Our target is a DUF4352 domain-containing protein from Haloplanus.

Here is its sequence: MERRRLLTACGTAFAGLLAGCGGGGGDATAEPTAKATATETATATATATEAPTATDTATATATPGPDGPTHEVGESFTVGAEGSQIGYRITNLFRTPRIGGQANYATADGSFLIVVLELSNPQDDSISFPNNRFIAWNETQIRYLDDEASPMVADDDRIDVQSIATTTVLSDSSKSGSVVFDLDLDQSYWLRIEPTGDGGETHYVRVGPLSDVEELEGSITG

And here is the starting binder, a nanobody: DVQLVESGGGLVQAGGSLRLSCAASGFTLSRYNMYWGRQAPGKGREWVSDINADDGIPYYASSVKGRFTISRDNAKNTLYLQMNNLKPEDTALYYCVKVVPGGPVRASEVWGQGTQVTVSS

A model of the two together, with the target as the first chain:
């Protein structure tokens, strides 16, 4: 089994990532397409041979994508209910296979996504970047930041901000920095940003196909 | 009684240097993450730099990286910000801030009164 052992939240999947495999059924709005599985050919294979005999129609076609407000890169928005609000603005997205300096670098299992952002604190005390509430997400994956690679931005001359993952933002102020994810280059993602307190909606920023994200120039090793 | 007293601000020409000091009393400075923040007229607060309590590692905003250096003298219980190659956009009231952990996401703050830095073009 050459599949990487990836610890995702719960809900374990199988070989060849499973999926909703692309759409099938009547409402075809669900088109995430991952195809690690050799079988798929999405639409065509509805080899319905043993179609869920069922009986009931699996008609509840999920609308793919987020179940909350979505935002563009560059847009400022606030997550959380009153008393727990944190402000976000994603300013840049980059990808790179390696991050760091010539003598000290990390190599992604897939590709690194570097998220450059401004974190704003409207509260009257300090906040920490909420690592557990800032996720790279799609219908089959939940990925948390890479805590080994994130600090290596400090050694990478292509990146002019430091990691925000381990620092604090003072009351009524903002701080810019970066976080890093190790993601599958053949997948599409959203940034999923959850409230830290009770209440509030989950917000999303589209990353899209990771292979379409701007690659940093000047790879440090090849 | 916890106090933070900033000093060292003033008027300086663009390209000049200043060294800010923050004398701390009522606590041991090296036990806490310490911050420099600033606020320009008509703008929100901006993080400038901080230094971790346990390992002494400094962090900088991209707008000041390479020009500013945070440091501390534990024997004098004093935090410093060396500011070189100052630009007019560095004009602000600069604050020393102590952060006291209170929970996994939230922490309380103690602010000094600030010291004014004005950079003429």
């Amino acid at each position: 089994m050459e599949r990487r052992r990836l610890l995702t939240a719960c809900g374990t999947a199988f070989a060849g990532l499973l999926a909703g495999c692309g759409g099938g059924g009547g409402d075809a709005t669900a088109e995430p397409t991952a195809k690690a599985t050799a079988t798929e050919t999405a639409t065509a294979t509805a080899t319905a041979t043993e179609a869920p005999t069922a009986t009931d129609t699996a008609t509840a076609t999920a609308t793919p994508g987020p179940d909350g407000p979505t935002h563009e890169v560059g847009e400022s928005f606030t997550v959380g209910a009153e008393g727990s609000q944190i402000g976000y603005r994603i300013t840049n997205l980059f990808r790179t296979p390696r991050i760091g300096g010539q003598a000290n670098y990390a190599t992604a299992d897939g590709s690194f996504l570097i998220v450059v952002l401004e974190l704003s604190n409207p509260q009257d005390d300090s906040i920490s970047f909420p690592n557990n509430r800032f996720i790279a997400w799609n219908e089959t994956q939940i990925r948390y930041l890479d805590d080994e690679a994130s600090p290596m931005v400090a050694d990478d001359d292509r990146i002019d901000v430091q990691s925000i993952a381990t620092t604090t933002v003072l009351s009524d102020s903002s701080k810019s920095g970066s976080v890093v994810f190790d993601l599958d280059l053949d997948q599409s993602y959203w940034l999923r940003i959850e409230p830290t307190g009770d209440g509030g909606e989950t917000h999303y920023v589209r990353v899209g196909p990771l292979s379409d994200v701007e690659e940093l120039e000047g790879s440090i090793t090849g | 009684d916890v106090q933070l007293v900033e000093s060292g601000g003033g008027l300086v020409q663009a390209g000049g240097s200043l060294r800010l000091s923050c004398a701390a009393s009522g606590f041991t400075l090296s036990r806490y993450n310490m911050y420099w923040g600033r606020q320009a007229p008509g703008k929100g607060r901006e993080w400038v730099s901080d230094i971790n309590a346990d390992d002494g590692i400094p962090y900088y905003a991209s707008s000041v990286k390479g020009r500013f250096t945070i440091s501390r003298d534990n024997a004098k219980n004093t935090l410093y910000l060396q500011m070189n190659n100052l630009k007019p956009e560095d004009t602000a009231l600069y604050y020393c801030v102590k952060v006291v952990p209170g929970g996994p996401v939230r922490a309380s703050e103690v602010w000094g009164q600030g010291t004014q830095v004005t950079v003429s073009s």

Every structure and every change in binding that follows is a computer prediction, not a measurement.

The first variant makes two swaps in the binder, Y35→I and R106→S, numbering sequentially along each chain. The predicted effect on its hold on the target: looser. In the parent sequence, our best design so far, Y35 in CDR1 hydrogen-bonds to target T168 and rests against T168 and L170. R106, in CDR3, forms a salt bridge with target D125, hydrogen-bonds to the G83 backbone and leans on Q123. The shorter replacements probably cannot keep these links, but the variant has no reliable pose, and we cannot divide the blame.

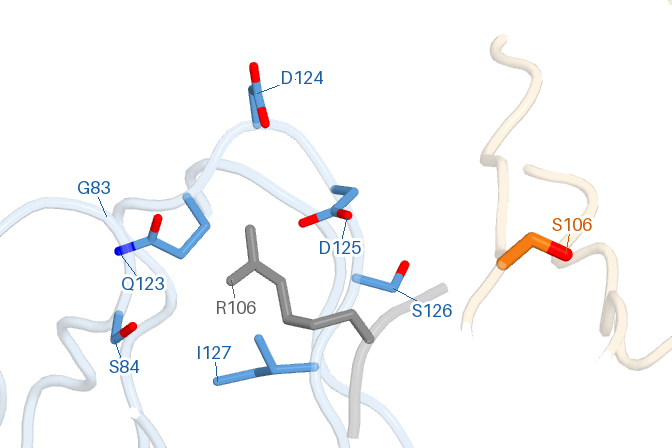
R106→S on the parent pose, with the old side chain gray, the new one orange, and target residues, including G83, Q123 and D125, blue. Each close-up shows one of several predicted models, with close polar atoms joined by dashes; some don't hold up in repeat predictions, and the text doesn't count them.

Y59→L with R106→Q, applied to the same parent, yields a binder predicted to be looser. Y59, in CDR2, normally lies against target Q162 and T167. Leucine removes its ring, while glutamine removes the charge that pairs with target D125. Either loss could matter; no dependable pose emerges to tell us.

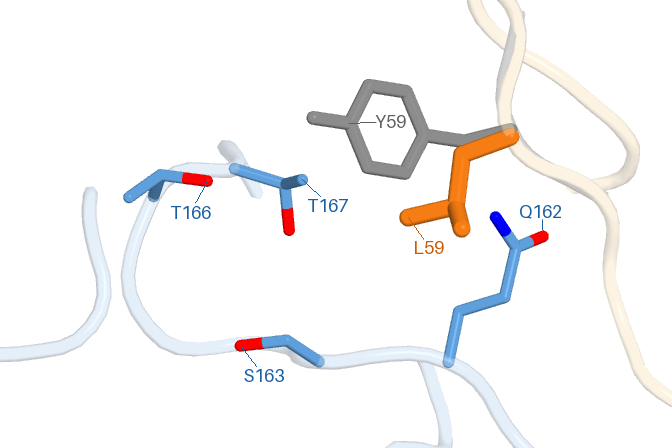
Y59→L on the parent pose, beside target Q162, S163, T166 and T167.

Next come Y59→F and S108→H, and the computed consequence is weakened binding. Phenylalanine keeps the ring and drops only the hydroxyl, while histidine enlarges a CDR3 residue that just grazes target D125. The variant cannot be placed with confidence, so the cause stays open.

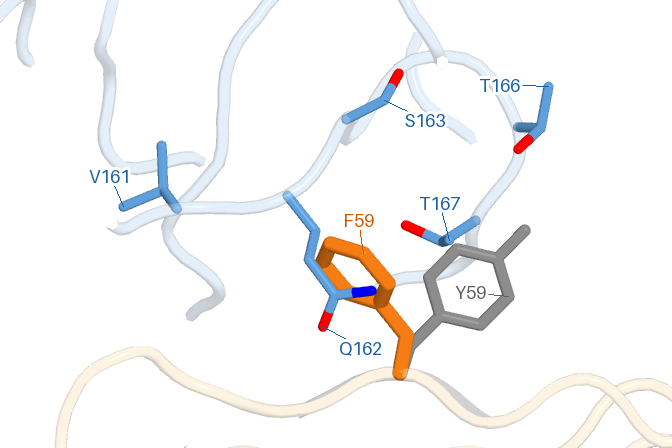
Y59→F on the parent pose, near target Q162, S163, T166 and T167.

Now a single swap in CDR3, E109→Y. The modelled hold on the target: looser. The glutamate nestles among target D125, S126, L170 and S171, hydrogen-bonding to both side chain and backbone of each serine. We have no trustworthy pose for tyrosine, but a bulky neutral ring seems a poor substitute for a carboxylate in that network.

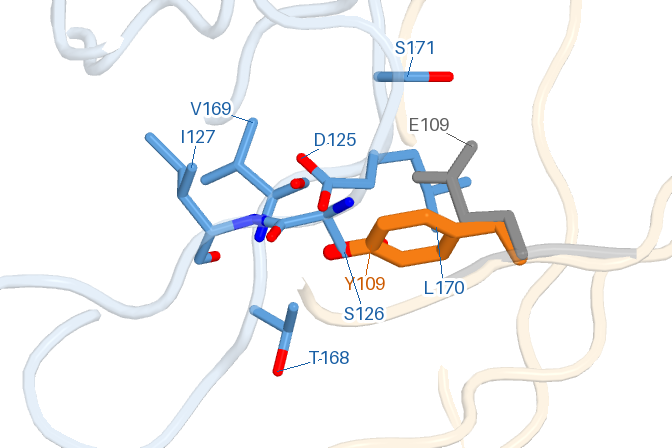
E109→Y on the parent pose, among target D125, S126, L170 and S171.

Applying P58→T and A107→F yields a far tighter binder in the prediction. Position 58, in CDR2, only brushes target Q162 before and after. Position 107, in CDR3, keeps its backbone hydrogen bond with target S126, and the new ring settles against S126, I127, S128 and T168.

The pose also shifts. Binder N52, Y59 and K65 gain hydrogen bonds to the target backbone at T166, S163 and D160, respectively, while binder R45 loses its bond to the backbone of target S171, and binder Y60 its bond to target Q162. The ring's packing is a tempting explanation, though removing proline may also free the backbone. Both swaps enter the parent sequence.

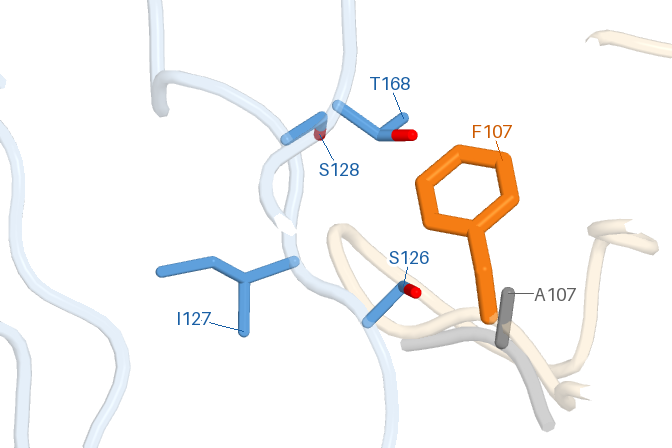
A107→F with target S126, I127, S128 and T168.

Take T58→V with Y59→P. The expected consequence: greatly weakened binding. T58 hardly meets the target, but Y59 now lies against target Q162 and T167 and hydrogen-bonds to T166 and the S163 backbone. Proline lacks both the aromatic ring and the hydroxyl, and it constrains the backbone. That may be why no convincing pose appears, although valine could contribute.

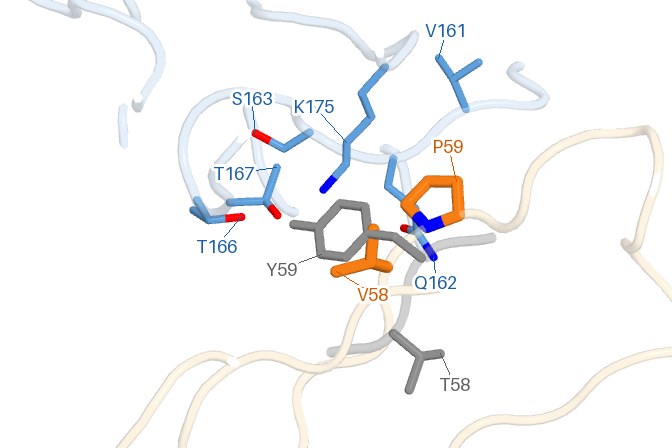
T58→V and Y59→P on the parent pose, near target Q162, S163, T166 and T167.

What about T58→D alone? The predicted hold is neither appreciably tighter nor looser. Aspartate skims target Q162 just as threonine does, suggesting that this side chain is peripheral enough to tolerate a charge. We keep threonine.

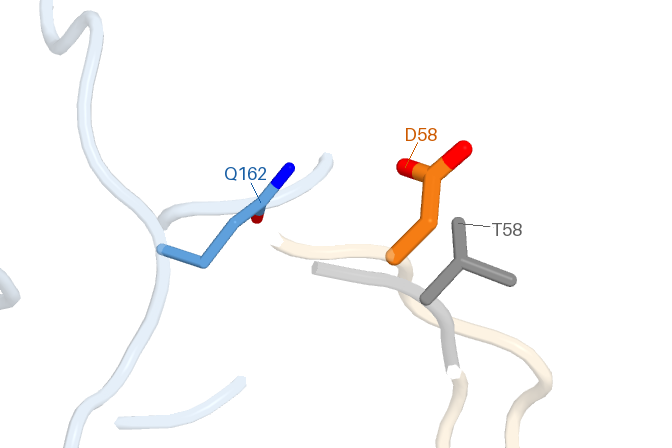
T58→D beside target Q162.

L29→F, in CDR1, yields a binder computed to be tighter. Neither residue makes lasting contact with the target. The pose shifts, costing binder Y35 a hydrogen bond to the target's T168 backbone, and binder E109 its packing against target L170. So the contacts do not explain the gain; perhaps phenylalanine supports the loop from within. F29 joins the parent sequence.

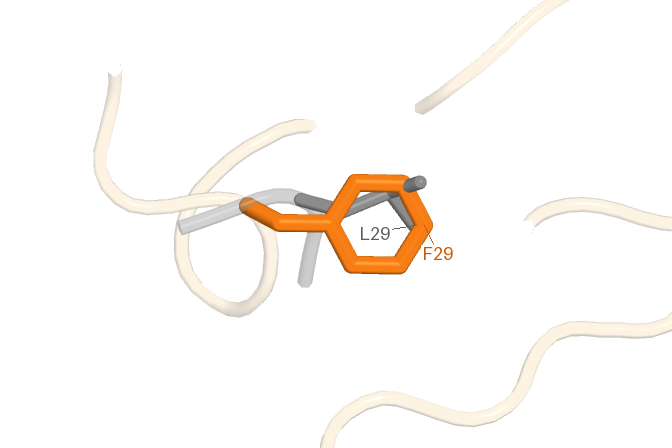
L29→F, with the old binder laid onto the new pose and no target residue close enough to draw.

For D50→T together with F107→L, the predicted consequence is much weaker binding, with no reliable pose. Threonine cannot reproduce the salt bridge from D50, in CDR2, to target K175. Leucine remains hydrophobic but lacks the flat ring that covers target S126, S128 and T168. Either loss, or both, could be responsible.

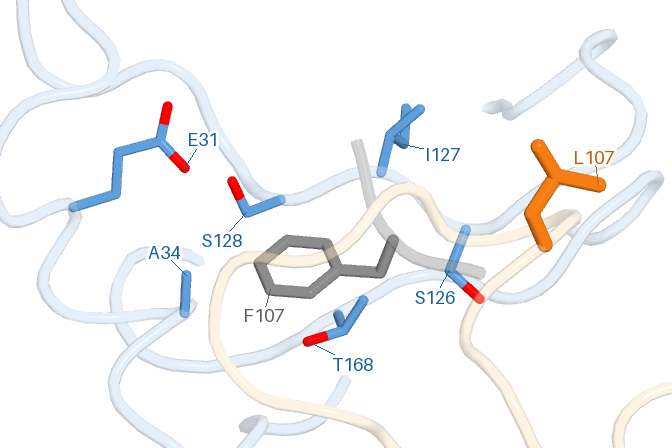
F107→L on the parent pose, with target residues including S126, I127, S128 and T168.

Now the swap is Y59→G, by itself. Its effect on the modelled hold: far looser. Glycine deletes the side chain that meets target Q162 and T167 and bonds to the S163 backbone, and the binder can no longer be placed confidently. Here the loss belongs to position 59, probably through those missing contacts and perhaps added flexibility.

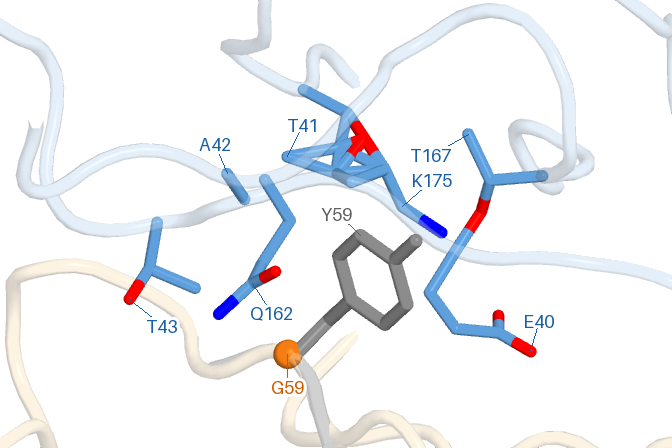
Y59→G on the parent pose, with target residues including Q162, T167 and K175.

R106→W, applied alone, yields a binder expected to be far looser. Tryptophan offers plenty of surface for target Q123, but no positive charge for D125, and it may miss the G83 backbone. Without a credible pose this is inference, but it fits the earlier serine and glutamine variants, which also lack the charge.

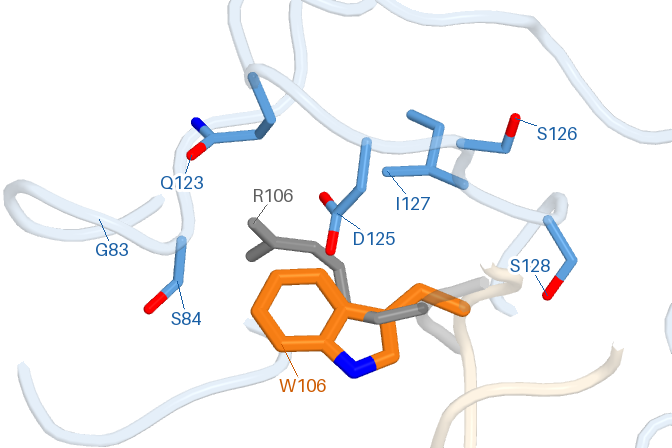
R106→W on the parent pose, near target G83, Q123 and D125.

Back in CDR1 we have R31→D, and the computed consequence is strengthened binding. Neither side chain holds a steady contact with the target, but the pose shifts and binder E109 again rests against target L170. The charge reversal might act at a distance or through the loop's shape; direct contacts cannot tell us. We carry D31 forward.

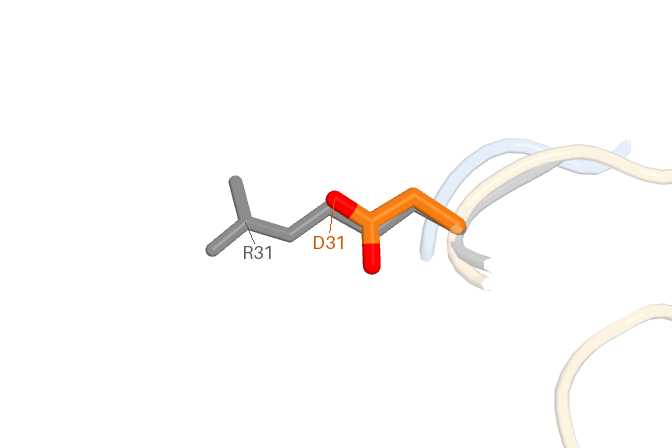
R31→D, with the old binder laid onto the new pose and no target residue within drawing range.

The next swaps are N33→L and Y59→V. The predicted hold: far looser, with no dependable pose. N33, in CDR1, has no regular partner on the target. Y59, however, now touches target Q162, T167 and K175 and hydrogen-bonds to T166 and the S163 backbone. Short, nonpolar valine is unlikely to do all that, in line with the glycine result, though we cannot clear the leucine.

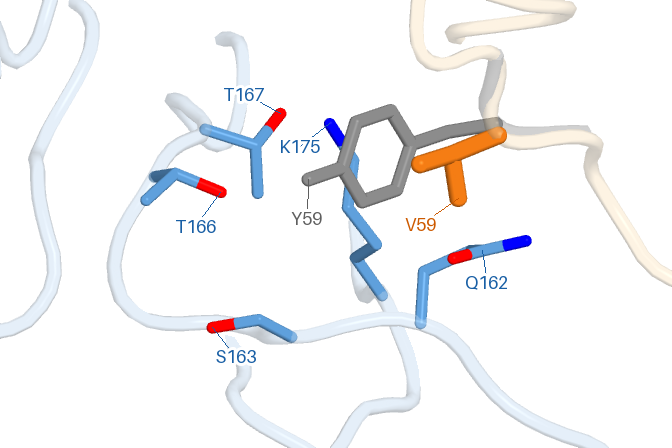
Y59→V on the parent pose, near target Q162, S163, T166, T167 and K175.

N33→S with V99→L yields a tighter binder, as modelled. Position 33 still makes no lasting contact. In CDR3, V99 only grazes target S126 and L170, whereas leucine, in a shifted pose, sits against S126 and T168. Its extra reach plausibly fills a gap, but neither swap is tested alone. Both pass into the parent sequence.

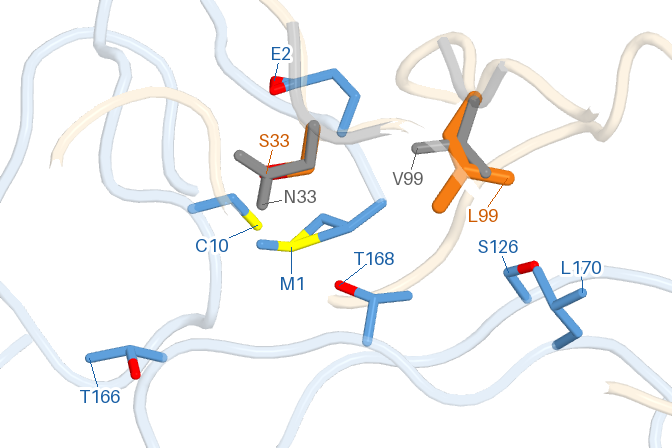
V99→L and N33→S, with target residues including S126, T168 and L170.

Consider Y32→H, in CDR1. The predicted consequence: binding is essentially preserved. Tyrosine has only glancing contact with target E2 and R4, and histidine has no steady contact, so those touches apparently add little. We keep Y32.

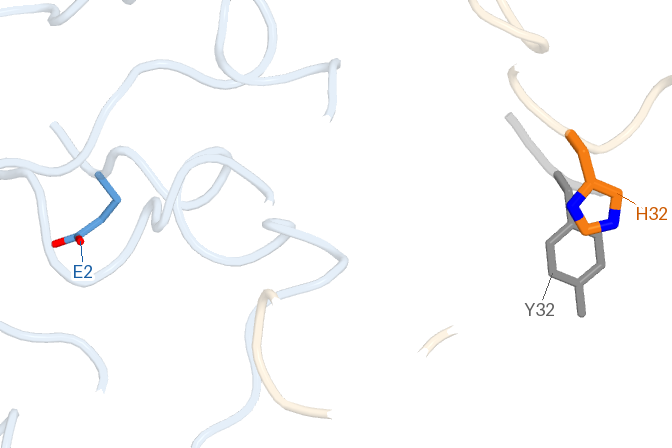
Y32→H near target E2.

The best design overall therefore carries L29→F, R31→D, N33→S, P58→T, V99→L and A107→F. It has a confidently modelled interface and is predicted to bind far more tightly than the start.

Here is its sequence: DVQLVESGGGLVQAGGSLRLSCAASGFTFSDYSMYWGRQAPGKGREWVSDINADDGITYYASSVKGRFTISRDNAKNTLYLQMNNLKPEDTALYYCVKLVPGGPVRFSEVWGQGTQVTVSS

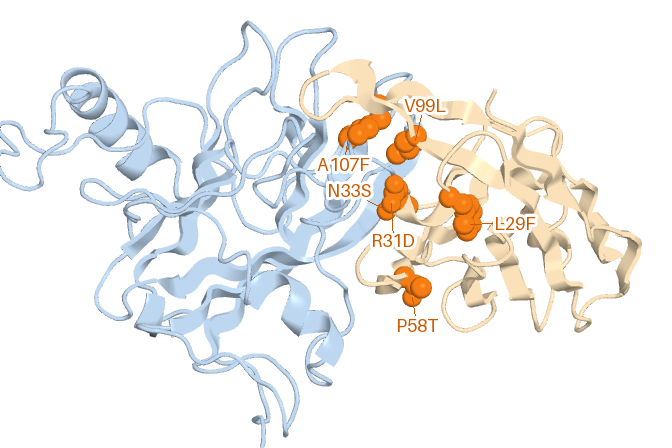
The whole final complex, with the target pale blue, the binder pale orange and side chains that differ from the start as orange spheres.

So what does this target want? In the binder's CDR3, the predictions favor backbone pairing from V105 and F107 to target S128 and S126, a positive arginine at 106 for target D125, and a glutamate at 109 for target S126 and S171. They also favor designs with substantial hydrophobic side chains, L99 and F107, over target S126 and T168, although each arrives with a second swap.

In CDR2, they favor tyrosine at 59, supplying both packing and hydrogen bonds around target Q162 to T167. The best design also keeps an acidic D50 opposite target K175, and gathers its own Y35, W47 and V97 around target L170. Away from direct contact, binder F29 and D31 improve predicted binding for reasons that remain unclear, while positions 32 and 58 allow some latitude.

What the predictions discourage is stripping the binder's tyrosine at 59, or trading its charged residues at 106 and 109 for aromatic bulk. Added bulk looks most promising where a small side chain leaves room and the existing polar links can stay.